Biochemist: Which surface does this nanobody cover on its target, a DUF1878 family protein from Bacillaceae?

The target sequence is: MDDLLRRVEKLEYYQRLMLELMPGHTTLFYREVMKAGLDEEDVRAFFQLCEGLNNKCQKQKAEGFVYFTPLFKEFERRIDRRLTVERVIEGCLNQGLYPSLMTQLRKCL

The starting nanobody is: QLQLVESGGGLVQAGGSMRLSCAASRNIVIYTMGWHRQAPGKQRELVAKILAGATNYADSVKGRFTISRDNTKNTVYLQMNSLKVEDTAVYYCAAETLFSGRLYWGQGTQVTVSS

Modelled complex:
């Protein structure tokens, strides 16, 4: 039991070291996921939220909308509380995740 | 386990259009979904992929093929326009995610483009 705990602690230490070795000034979404302790179901919920908002964003653009603050407020309200809105938007853009949606949300920061 | 079933293949004249479908047995929102193709005697090649609202295409199909997905139906589509004889191949649906570390394949659907 103590050996398993020590092994887990060693792996967590190595994870922190690997995060330090990544290009540290670039915000990345999956890096935010690891730092916040999100699991697969949390990421699935985030992608489901973004799918819905991305569709709404595309529809609003096609209808001539140029004001997206309500969309941003919905994102802010529904995002996992362990995530920082600004960092998630930047991280998604840097990884090419939901680029159309995140470009619009970035304008509302 | 994720299972993928392709449909929509068949025979089409050059210059024609065809739409392929790939039905998944589970929710696909976290998967990179893609289409690959393999002509006889050739290596399987990526045709198109889609993740999180972003798409990528092989140069040989850009402007002619469109990948899309409907997450409510767990289905991915490949719309193929301006088909060429060179597009003749077995088309495979593929799925992957970092969480599983596995690449899932369908059984494939034949597309034959006649001159």
């Amino acid at each position: 039991m103590d050996d398993l705990l020590r092994r887990v602690e060693k792996l967590e230490y190595y994870q922190r070291l690997m995060l330090e070795l990544m290009p540290g000034h670039t915000t990345l979404f999956y890096r935010e996921v690891m730092k916040a302790g999100l699991d697969e179901e949390d990421v699935r919920a985030f992608f489901q939220l973004c799918e819905g908002l991305n569709n709404k964003c595309q529809k609003q653009k096609a209808e001539g909308f140029v004001y997206f603050t309500p969309l941003f407020k919905e994102f802010e309200r529904r995002i996992d509380r362990r995530l920082t809105v600004e960092r998630v938007i930047e991280g998604c853009l840097n990884q090419g995740l939901y680029p159309s949606l995140m470009t619009q949300l970035r304008k509302c920061l | 386990q994720l299972q993928l079933v392709e449909s929509g293949g068949g025979l089409v004249q050059a210059g024609g259009s065809m739409r392929l479908s790939c039905a998944a047995s589970r929710n696909i929102v976290i998967y990179t979904m893609g289409w690959h193709r393999q002509a006889p005697g050739k290596q399987r090649e990526l045709v198109a992929k889609i993740l999180a609202g972003a798409t990528n295409y092989a140069d040989s199909v850009k402007g002619r093929f469109t990948i899309s997905r409907d997450n409510t139906k767990n289905t991915v589509y490949l719309q193929m326009n301006s088909l060429k004889v060179e597009d003749t191949a077995v088309y495979y649906c593929a799925a992957e995610t970092l969480f599983s570390g596995r690449l899932y394949w369908g059984q494939g659907t034949q597309v034959t483009v006649s001159s």

Structural biologist: It covers a mostly helical patch, where charged and hydrophobic side chains mix, and an adjoining loop. Every structure and outcome here is a computed view of the interface, not a laboratory measurement. Numbering is sequential along each chain, with no antibody scheme.

In CDR1, V29 and I30 rest against the target helix around R44 and F47, while the binder's R26 sits near the like charge of target R44. In CDR2, L51 and A52 meet target L97, and A52 makes a backbone-to-backbone hydrogen bond with target Y98. Framework N71 hydrogen-bonds to target E51. In CDR3, L98 touches target Y30, and F99 covers target D39, E40 and V43.

Biochemist: Does the G53R variant bind more tightly or more loosely than the start?

Structural biologist: More loosely, the prediction says. This CDR2 glycine only grazes target E51, Y98 and P99, and with arginine the binder cannot be placed reliably. The loop in this setting may accommodate a long side chain poorly. The start remains our template, the best design so far, on which each variant is built.

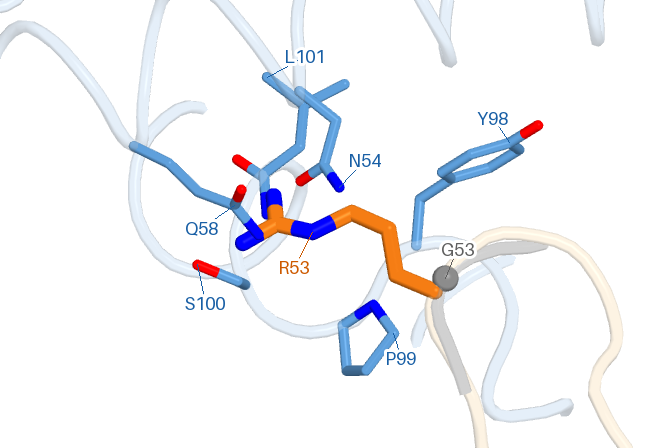
G53R overlaid on the starting pose near target N54, Y98 and P99, with the old side chain gray, the new one orange and target residues blue. In every panel, a dashed line is a polar contact in that particular model; the text counts only contacts that most of the models share.

Biochemist: Before I order G53Q+T55P+N56S+T97D, does it hurt binding?

Structural biologist: Yes, predicted binding suffers. T55 and N56 in CDR2 and T97 in CDR3 have no consistent target contact to lose, and G53 has very little. With no dependable pose for the variant, the contacts don't explain the drop.

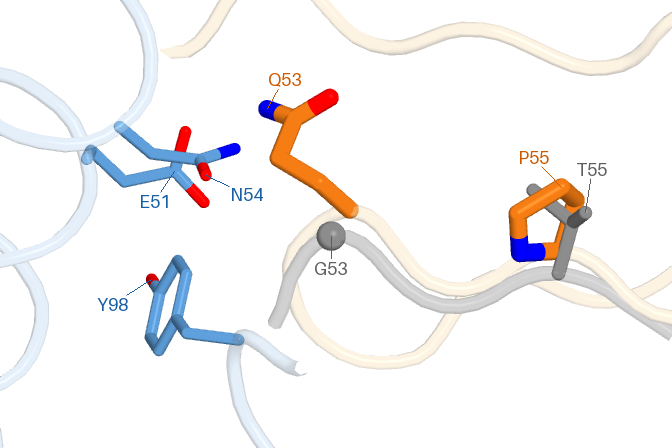
G53Q and T55P overlaid on the starting pose near target E51, N54 and Y98.

Biochemist: After I30P+A54Y, does the nanobody bind more or less avidly?

Structural biologist: Less avidly, as modelled, and its placement is uncertain. I30 lies against target E40, R44 and F47, while A54 in CDR2 skims target G96 and P99. Proline might distort CDR1, or tyrosine might crowd the target loop.

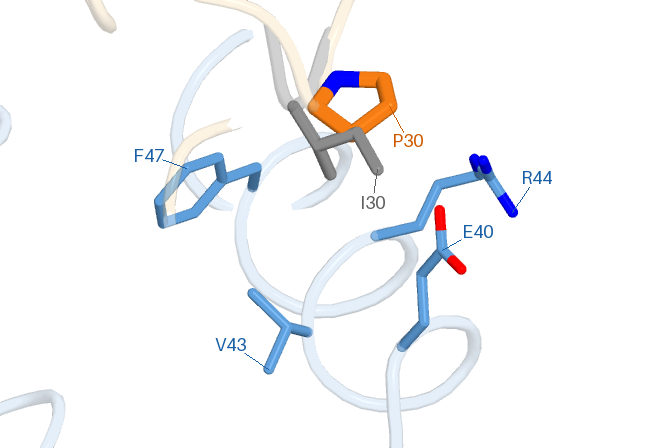
I30P overlaid on the starting pose beside target E40, V43, R44 and F47.

Biochemist: Is A54N an upgrade or a downgrade?

Structural biologist: A predicted upgrade. Where alanine hardly reaches the target loop, asparagine hydrogen-bonds to the backbone of target G96. A short amide plausibly suits that exposed backbone. Elsewhere, the binder's N27 gains a backbone hydrogen bond to target R44. This variant becomes the template.

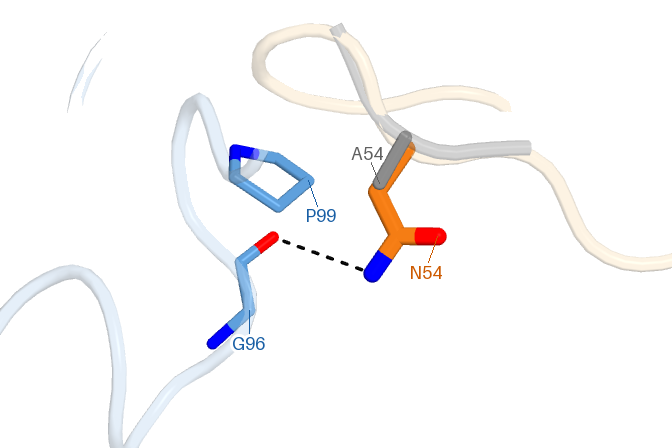
A54N beside target G96 and P99.

Biochemist: Say whether I30L+G53R hurts or helps.

Structural biologist: It hurts predicted binding badly. I30 nestles among target E40, V43, R44 and F47, and G53 brushes target Y98 and P99. No trustworthy pose emerges for their replacements. Arginine is a suspect, given its result alone, but leucine's share can't be separated.

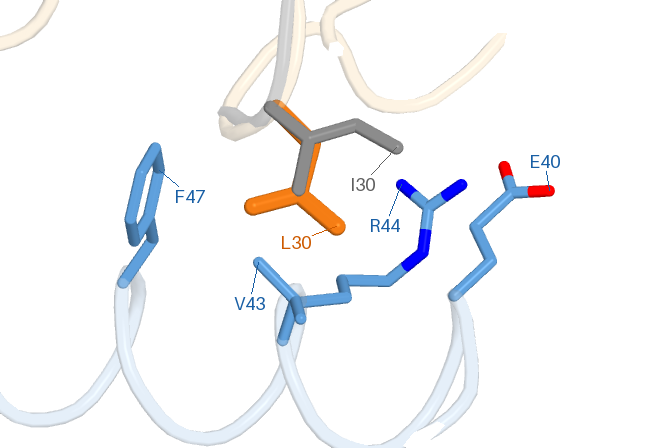
I30L on the template's pose among target E40, V43, R44 and F47.

Biochemist: Does V29S+G53F+N54T+F99I do anything to binding at all?

Structural biologist: Yes, it greatly weakens computed binding and leaves no clear pose. Serine offers less surface than V29 to target F47 and its neighbors, and isoleucine removes the ring lying on target E40 and V43. In CDR2, phenylalanine adds bulk and threonine may miss the bond to target G96. Any of these could contribute.

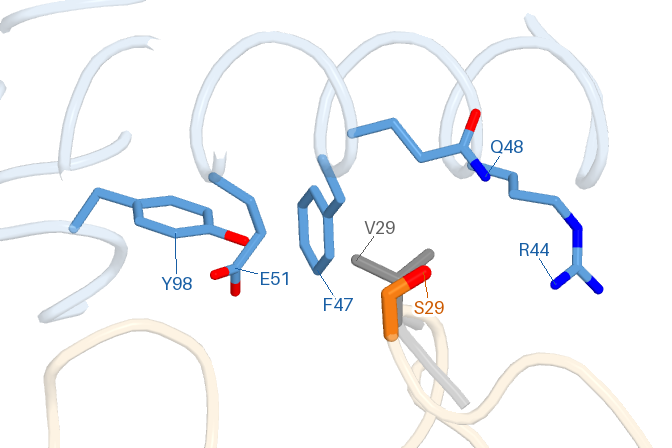
V29S on the template's pose near target R44, F47, Q48 and E51.

Biochemist: Does N27R+V29Y+I30N+G53A bind more tightly or more loosely than the template?

Structural biologist: Far more loosely, by prediction, with no reliable placement. N27 hydrogen-bonds to target R44, which arginine could repel. Tyrosine may crowd V29's place on the helix, and asparagine puts a polar group where I30 meets target F47. Alanine might also restrict the CDR2 backbone.

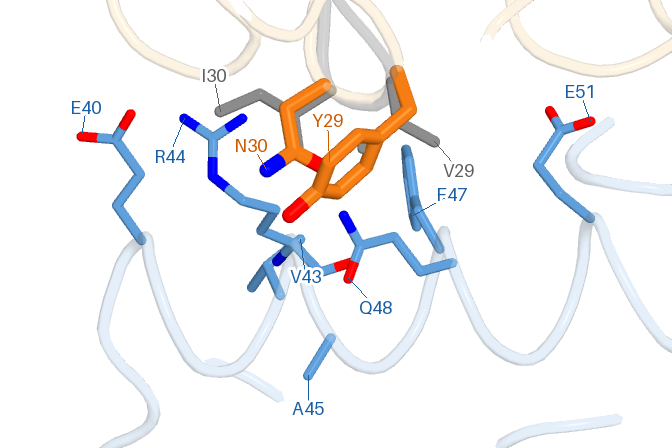
V29Y and I30N on the template's pose along target E40, R44, F47 and Q48.

Biochemist: Before I30L+L51F goes on the order sheet, does it hurt?

Structural biologist: No, it is predicted to help. L30 keeps isoleucine's partners, target E40, V43, R44 and F47. F51 retains target L97 and also reaches target F47, so the ring may usefully link two hydrophobic spots, though neither mutation is tried alone. The binder's N54 now rests on target P99, while N27 loses its bonds to target R44 and F99 loses target E40. Both mutations enter the template.

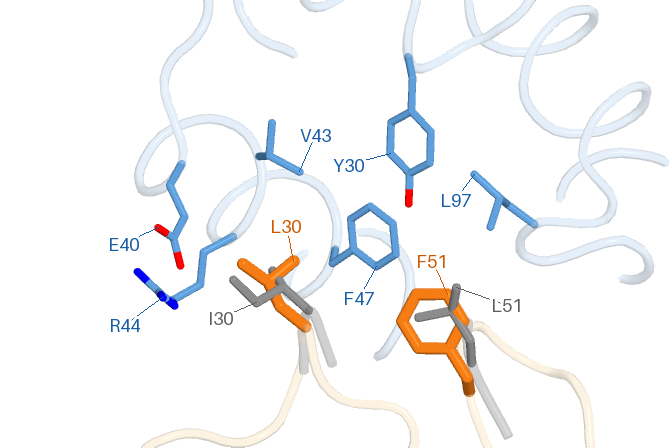
I30L and L51F with target V43, R44, F47 and L97.

Biochemist: After A52L+N54E+L98I+L103E, is binding more or less avid?

Structural biologist: Much less avid in the prediction, which settles on no pose. A52 lies close against target L97 and Y98, where leucine may not fit. Glutamate lacks the amide with which the binder's N54 probably bonds to target G96. In CDR3, L98I reshapes the side chain touching target Y30, while L103 has no regular partner.

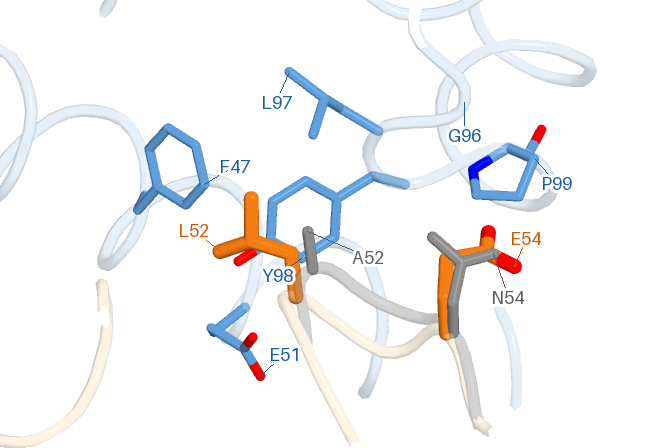
A52L and N54E on the template's pose beside target G96, L97, Y98 and P99.

Biochemist: Is N27D+G53R+T55P+T97G an upgrade or a downgrade?

Structural biologist: An upgrade, as computed, and all four join the template. N27 only grazes target R44 and Q48, whereas D27 forms a salt bridge with R44. Replacing glycine's faint contacts, R53 lies along target E51, N54 and Y98, forms a salt bridge with E51 and hydrogen-bonds to target N55. Binder positions 55 and 97 still have no lasting contact. Elsewhere, F99 regains target D39 and E40, the binder's N54 settles against target G96, and V29 loses target R44.

The two charge pairs are a plausible source of the gain. Yet G53R also appears in two losing variants, so its value seems to depend on the surrounding sequence.

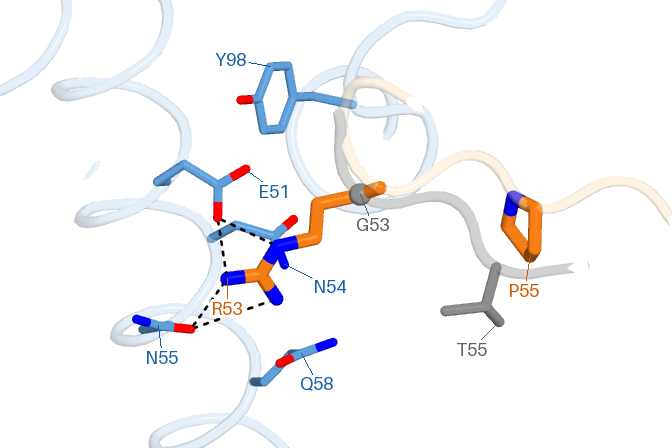
G53R and T55P with target E51, N54, N55 and Y98.

Biochemist: Does R53K hurt or help?

Structural biologist: It hurts modelled binding. Lysine keeps the salt bridge to target E51, the hydrogen bond to target N55 and the contact with target Y98, but loses the packing against target E51 and N54. Arginine's broad, flat end apparently contributes something beyond charge.

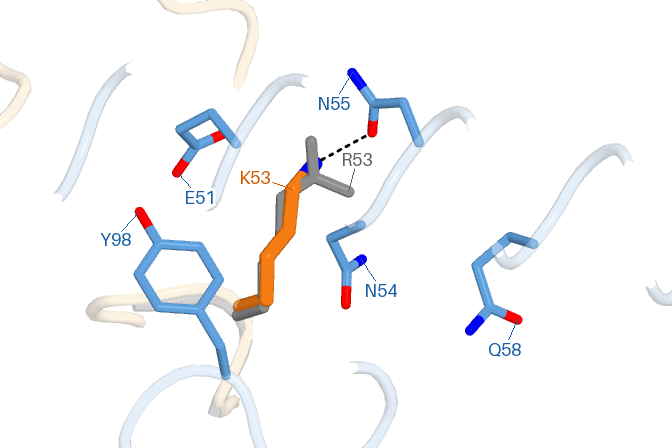
R53K beside target E51, N54, N55 and Y98.

Biochemist: Does F51R+A52I change binding at all?

Structural biologist: Yes, expected binding falls sharply, and the pose is unresolved. F51 and A52 both touch target F47 and L97. Arginine would bring charge into that hydrophobic patch, and branched isoleucine could disturb the backbone pairing with target Y98.

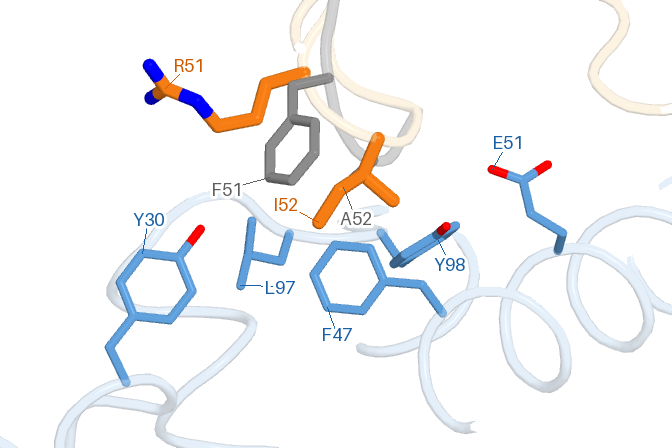
F51R and A52I on the template's pose near target F47, L97 and Y98.

Biochemist: With F51Q, is binding tighter or looser?

Structural biologist: Looser, according to the prediction. Phenylalanine sits against target F47 and L97, while glutamine merely brushes target Y30, G96 and L97. This single mutation suggests that hydrophobic packing matters here.

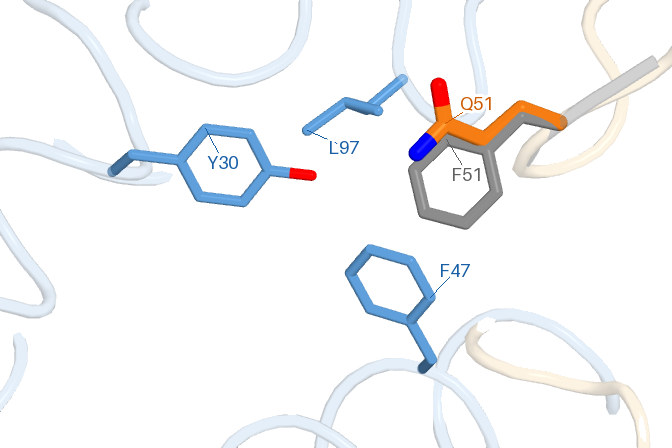
F51Q with target Y30, F47 and L97.

Biochemist: Before I order D27R+V29H+R53H+N54T, does binding suffer?

Structural biologist: Yes, severely in the prediction, with no credible pose. D27R turns attraction to target R44 into likely repulsion, and the shorter, mostly neutral H53 probably loses the salt bridge to target E51. V29's fit against target F47 and Q48 is also at risk, as is binder N54's bond to target G96.

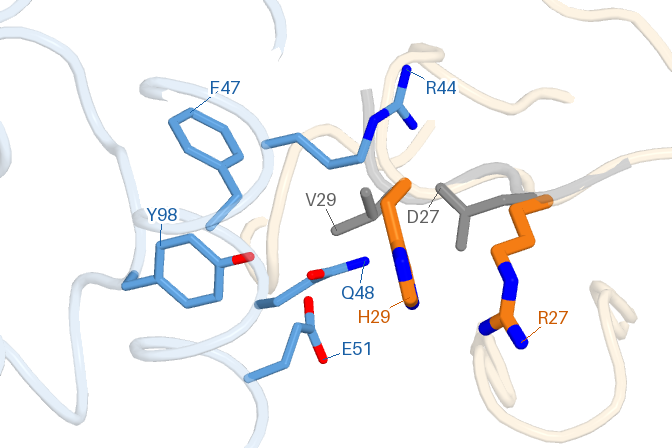
V29H and D27R on the template's pose near target R44, F47 and Q48.

Biochemist: After D27N+V29I+R53P+N54F, does it bind more or less avidly?

Structural biologist: Far less avidly, as modelled. The charges pairing with target R44 and E51 both disappear, along with the amide that bonds to target G96, and isoleucine adds bulk beside target F47. Proline may also bend CDR2, but without a firm pose the causes remain inferences.

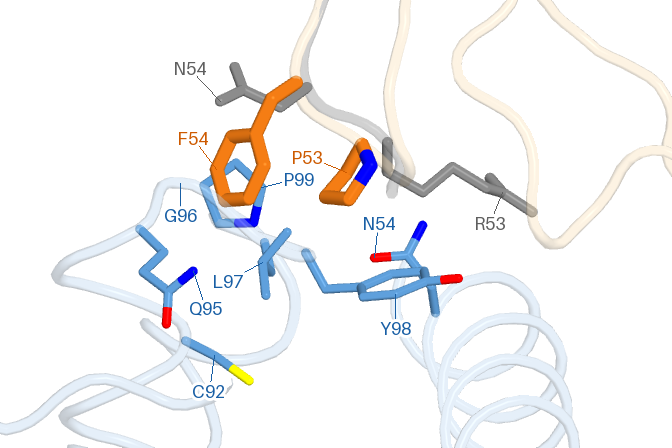
R53P and N54F on the template's pose near target N54, G96, Y98 and P99.

Biochemist: Is L30F an upgrade or a downgrade?

Structural biologist: A large predicted downgrade. Leucine fits among target E40, V43, R44 and F47, and with phenylalanine the binder has no convincing placement. The site accepts isoleucine and leucine, so a rigid ring is probably too big.

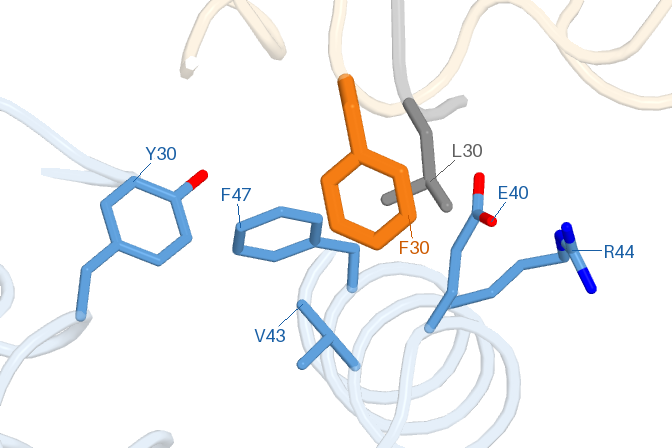
L30F on the template's pose among target E40, V43, R44 and F47.

Biochemist: Say whether A52W+R53E hurts or helps.

Structural biologist: It hurts computed binding greatly and leaves the pose in doubt. Tryptophan probably overfills alanine's space against target F47, L97 and Y98. Glutamate would face the like charge of target E51, arginine's salt-bridge partner. Either could be enough.

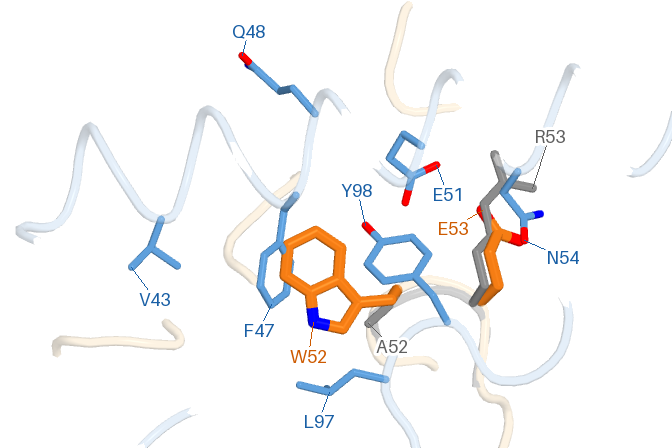
A52W and R53E on the template's pose near target F47, E51, L97 and Y98.

Biochemist: Does F51W do anything to binding?

Structural biologist: Yes, predicted binding becomes much weaker. F51 spans target F47 and L97, whereas tryptophan yields no dependable arrangement. Being aromatic seems insufficient, and the double ring may exceed the available room.

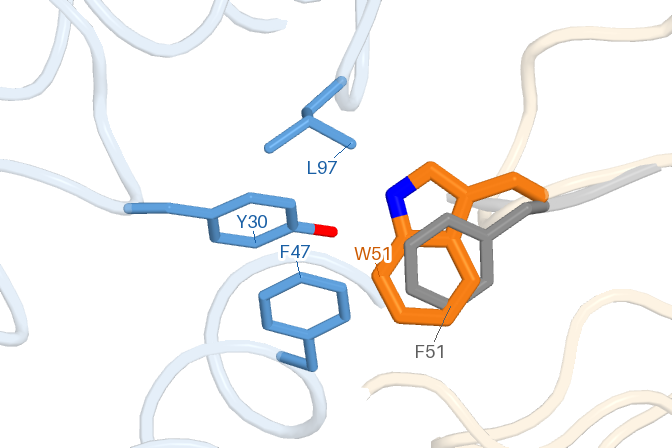
F51W on the template's pose beside target Y30, F47 and L97.

Biochemist: Does F99L bind more tightly or more loosely than the template?

Structural biologist: Much more loosely, by prediction, and the binder's position becomes uncertain. F99 covers target D39, E40 and V43. Leucine is also hydrophobic, but may lack the reach and flat face needed there.

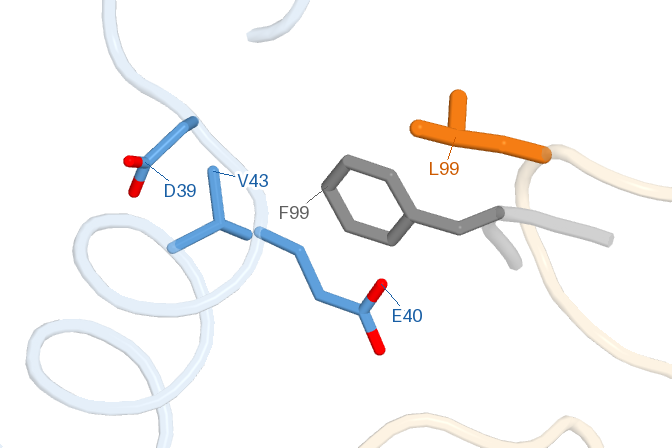
F99L on the template's pose beside target D39, E40 and V43.

Biochemist: Which design is best overall?

Structural biologist: The template carrying N27D+I30L+L51F+G53R+A54N+T55P+T97G. It is predicted to bind far better than the start, with moderate confidence in its modelled interface.

Its sequence is: QLQLVESGGGLVQAGGSMRLSCAASRDIVLYTMGWHRQAPGKQRELVAKIFARNPNYADSVKGRFTISRDNTKNTVYLQMNSLKVEDTAVYYCAAEGLFSGRLYWGQGTQVTVSS

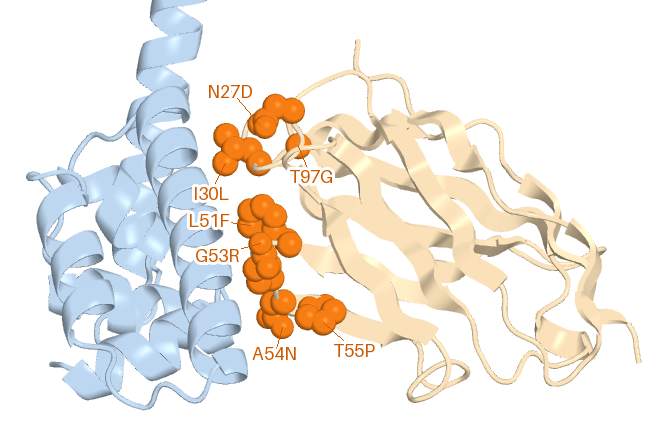
The whole final complex, with the target pale blue, the binder pale orange and side chains that differ from the start as orange spheres.

Biochemist: What does this target want from a binder?

Structural biologist: The predictions favor closely sized hydrophobic side chains around target F47 and L97: valine at binder position 29, leucine or isoleucine at 30, phenylalanine at 51, and a small alanine at 52, whose backbone pairs with target Y98. In CDR3, they favor phenylalanine at 99 over target V43, with L98 retained against target Y30.

Around that center, they favor matched polar partners: aspartate at 27 for target R44, asparagine at 54 for the backbone of target G96, and arginine at 53 for target E51 and N55, with framework N71 also bonding to that glutamate. The asparagine's benefit is seen in isolation. The aspartate arrives with other mutations, and the arginine beats lysine but appears to need a suitable setting.

They disfavor oversized rings at 30 and 51, a polar side chain at 51, and leucine at 99. Less directly, from combined mutations, they argue against bulk at 52, losing the amide at 54, and placing like charges opposite target R44 or E51.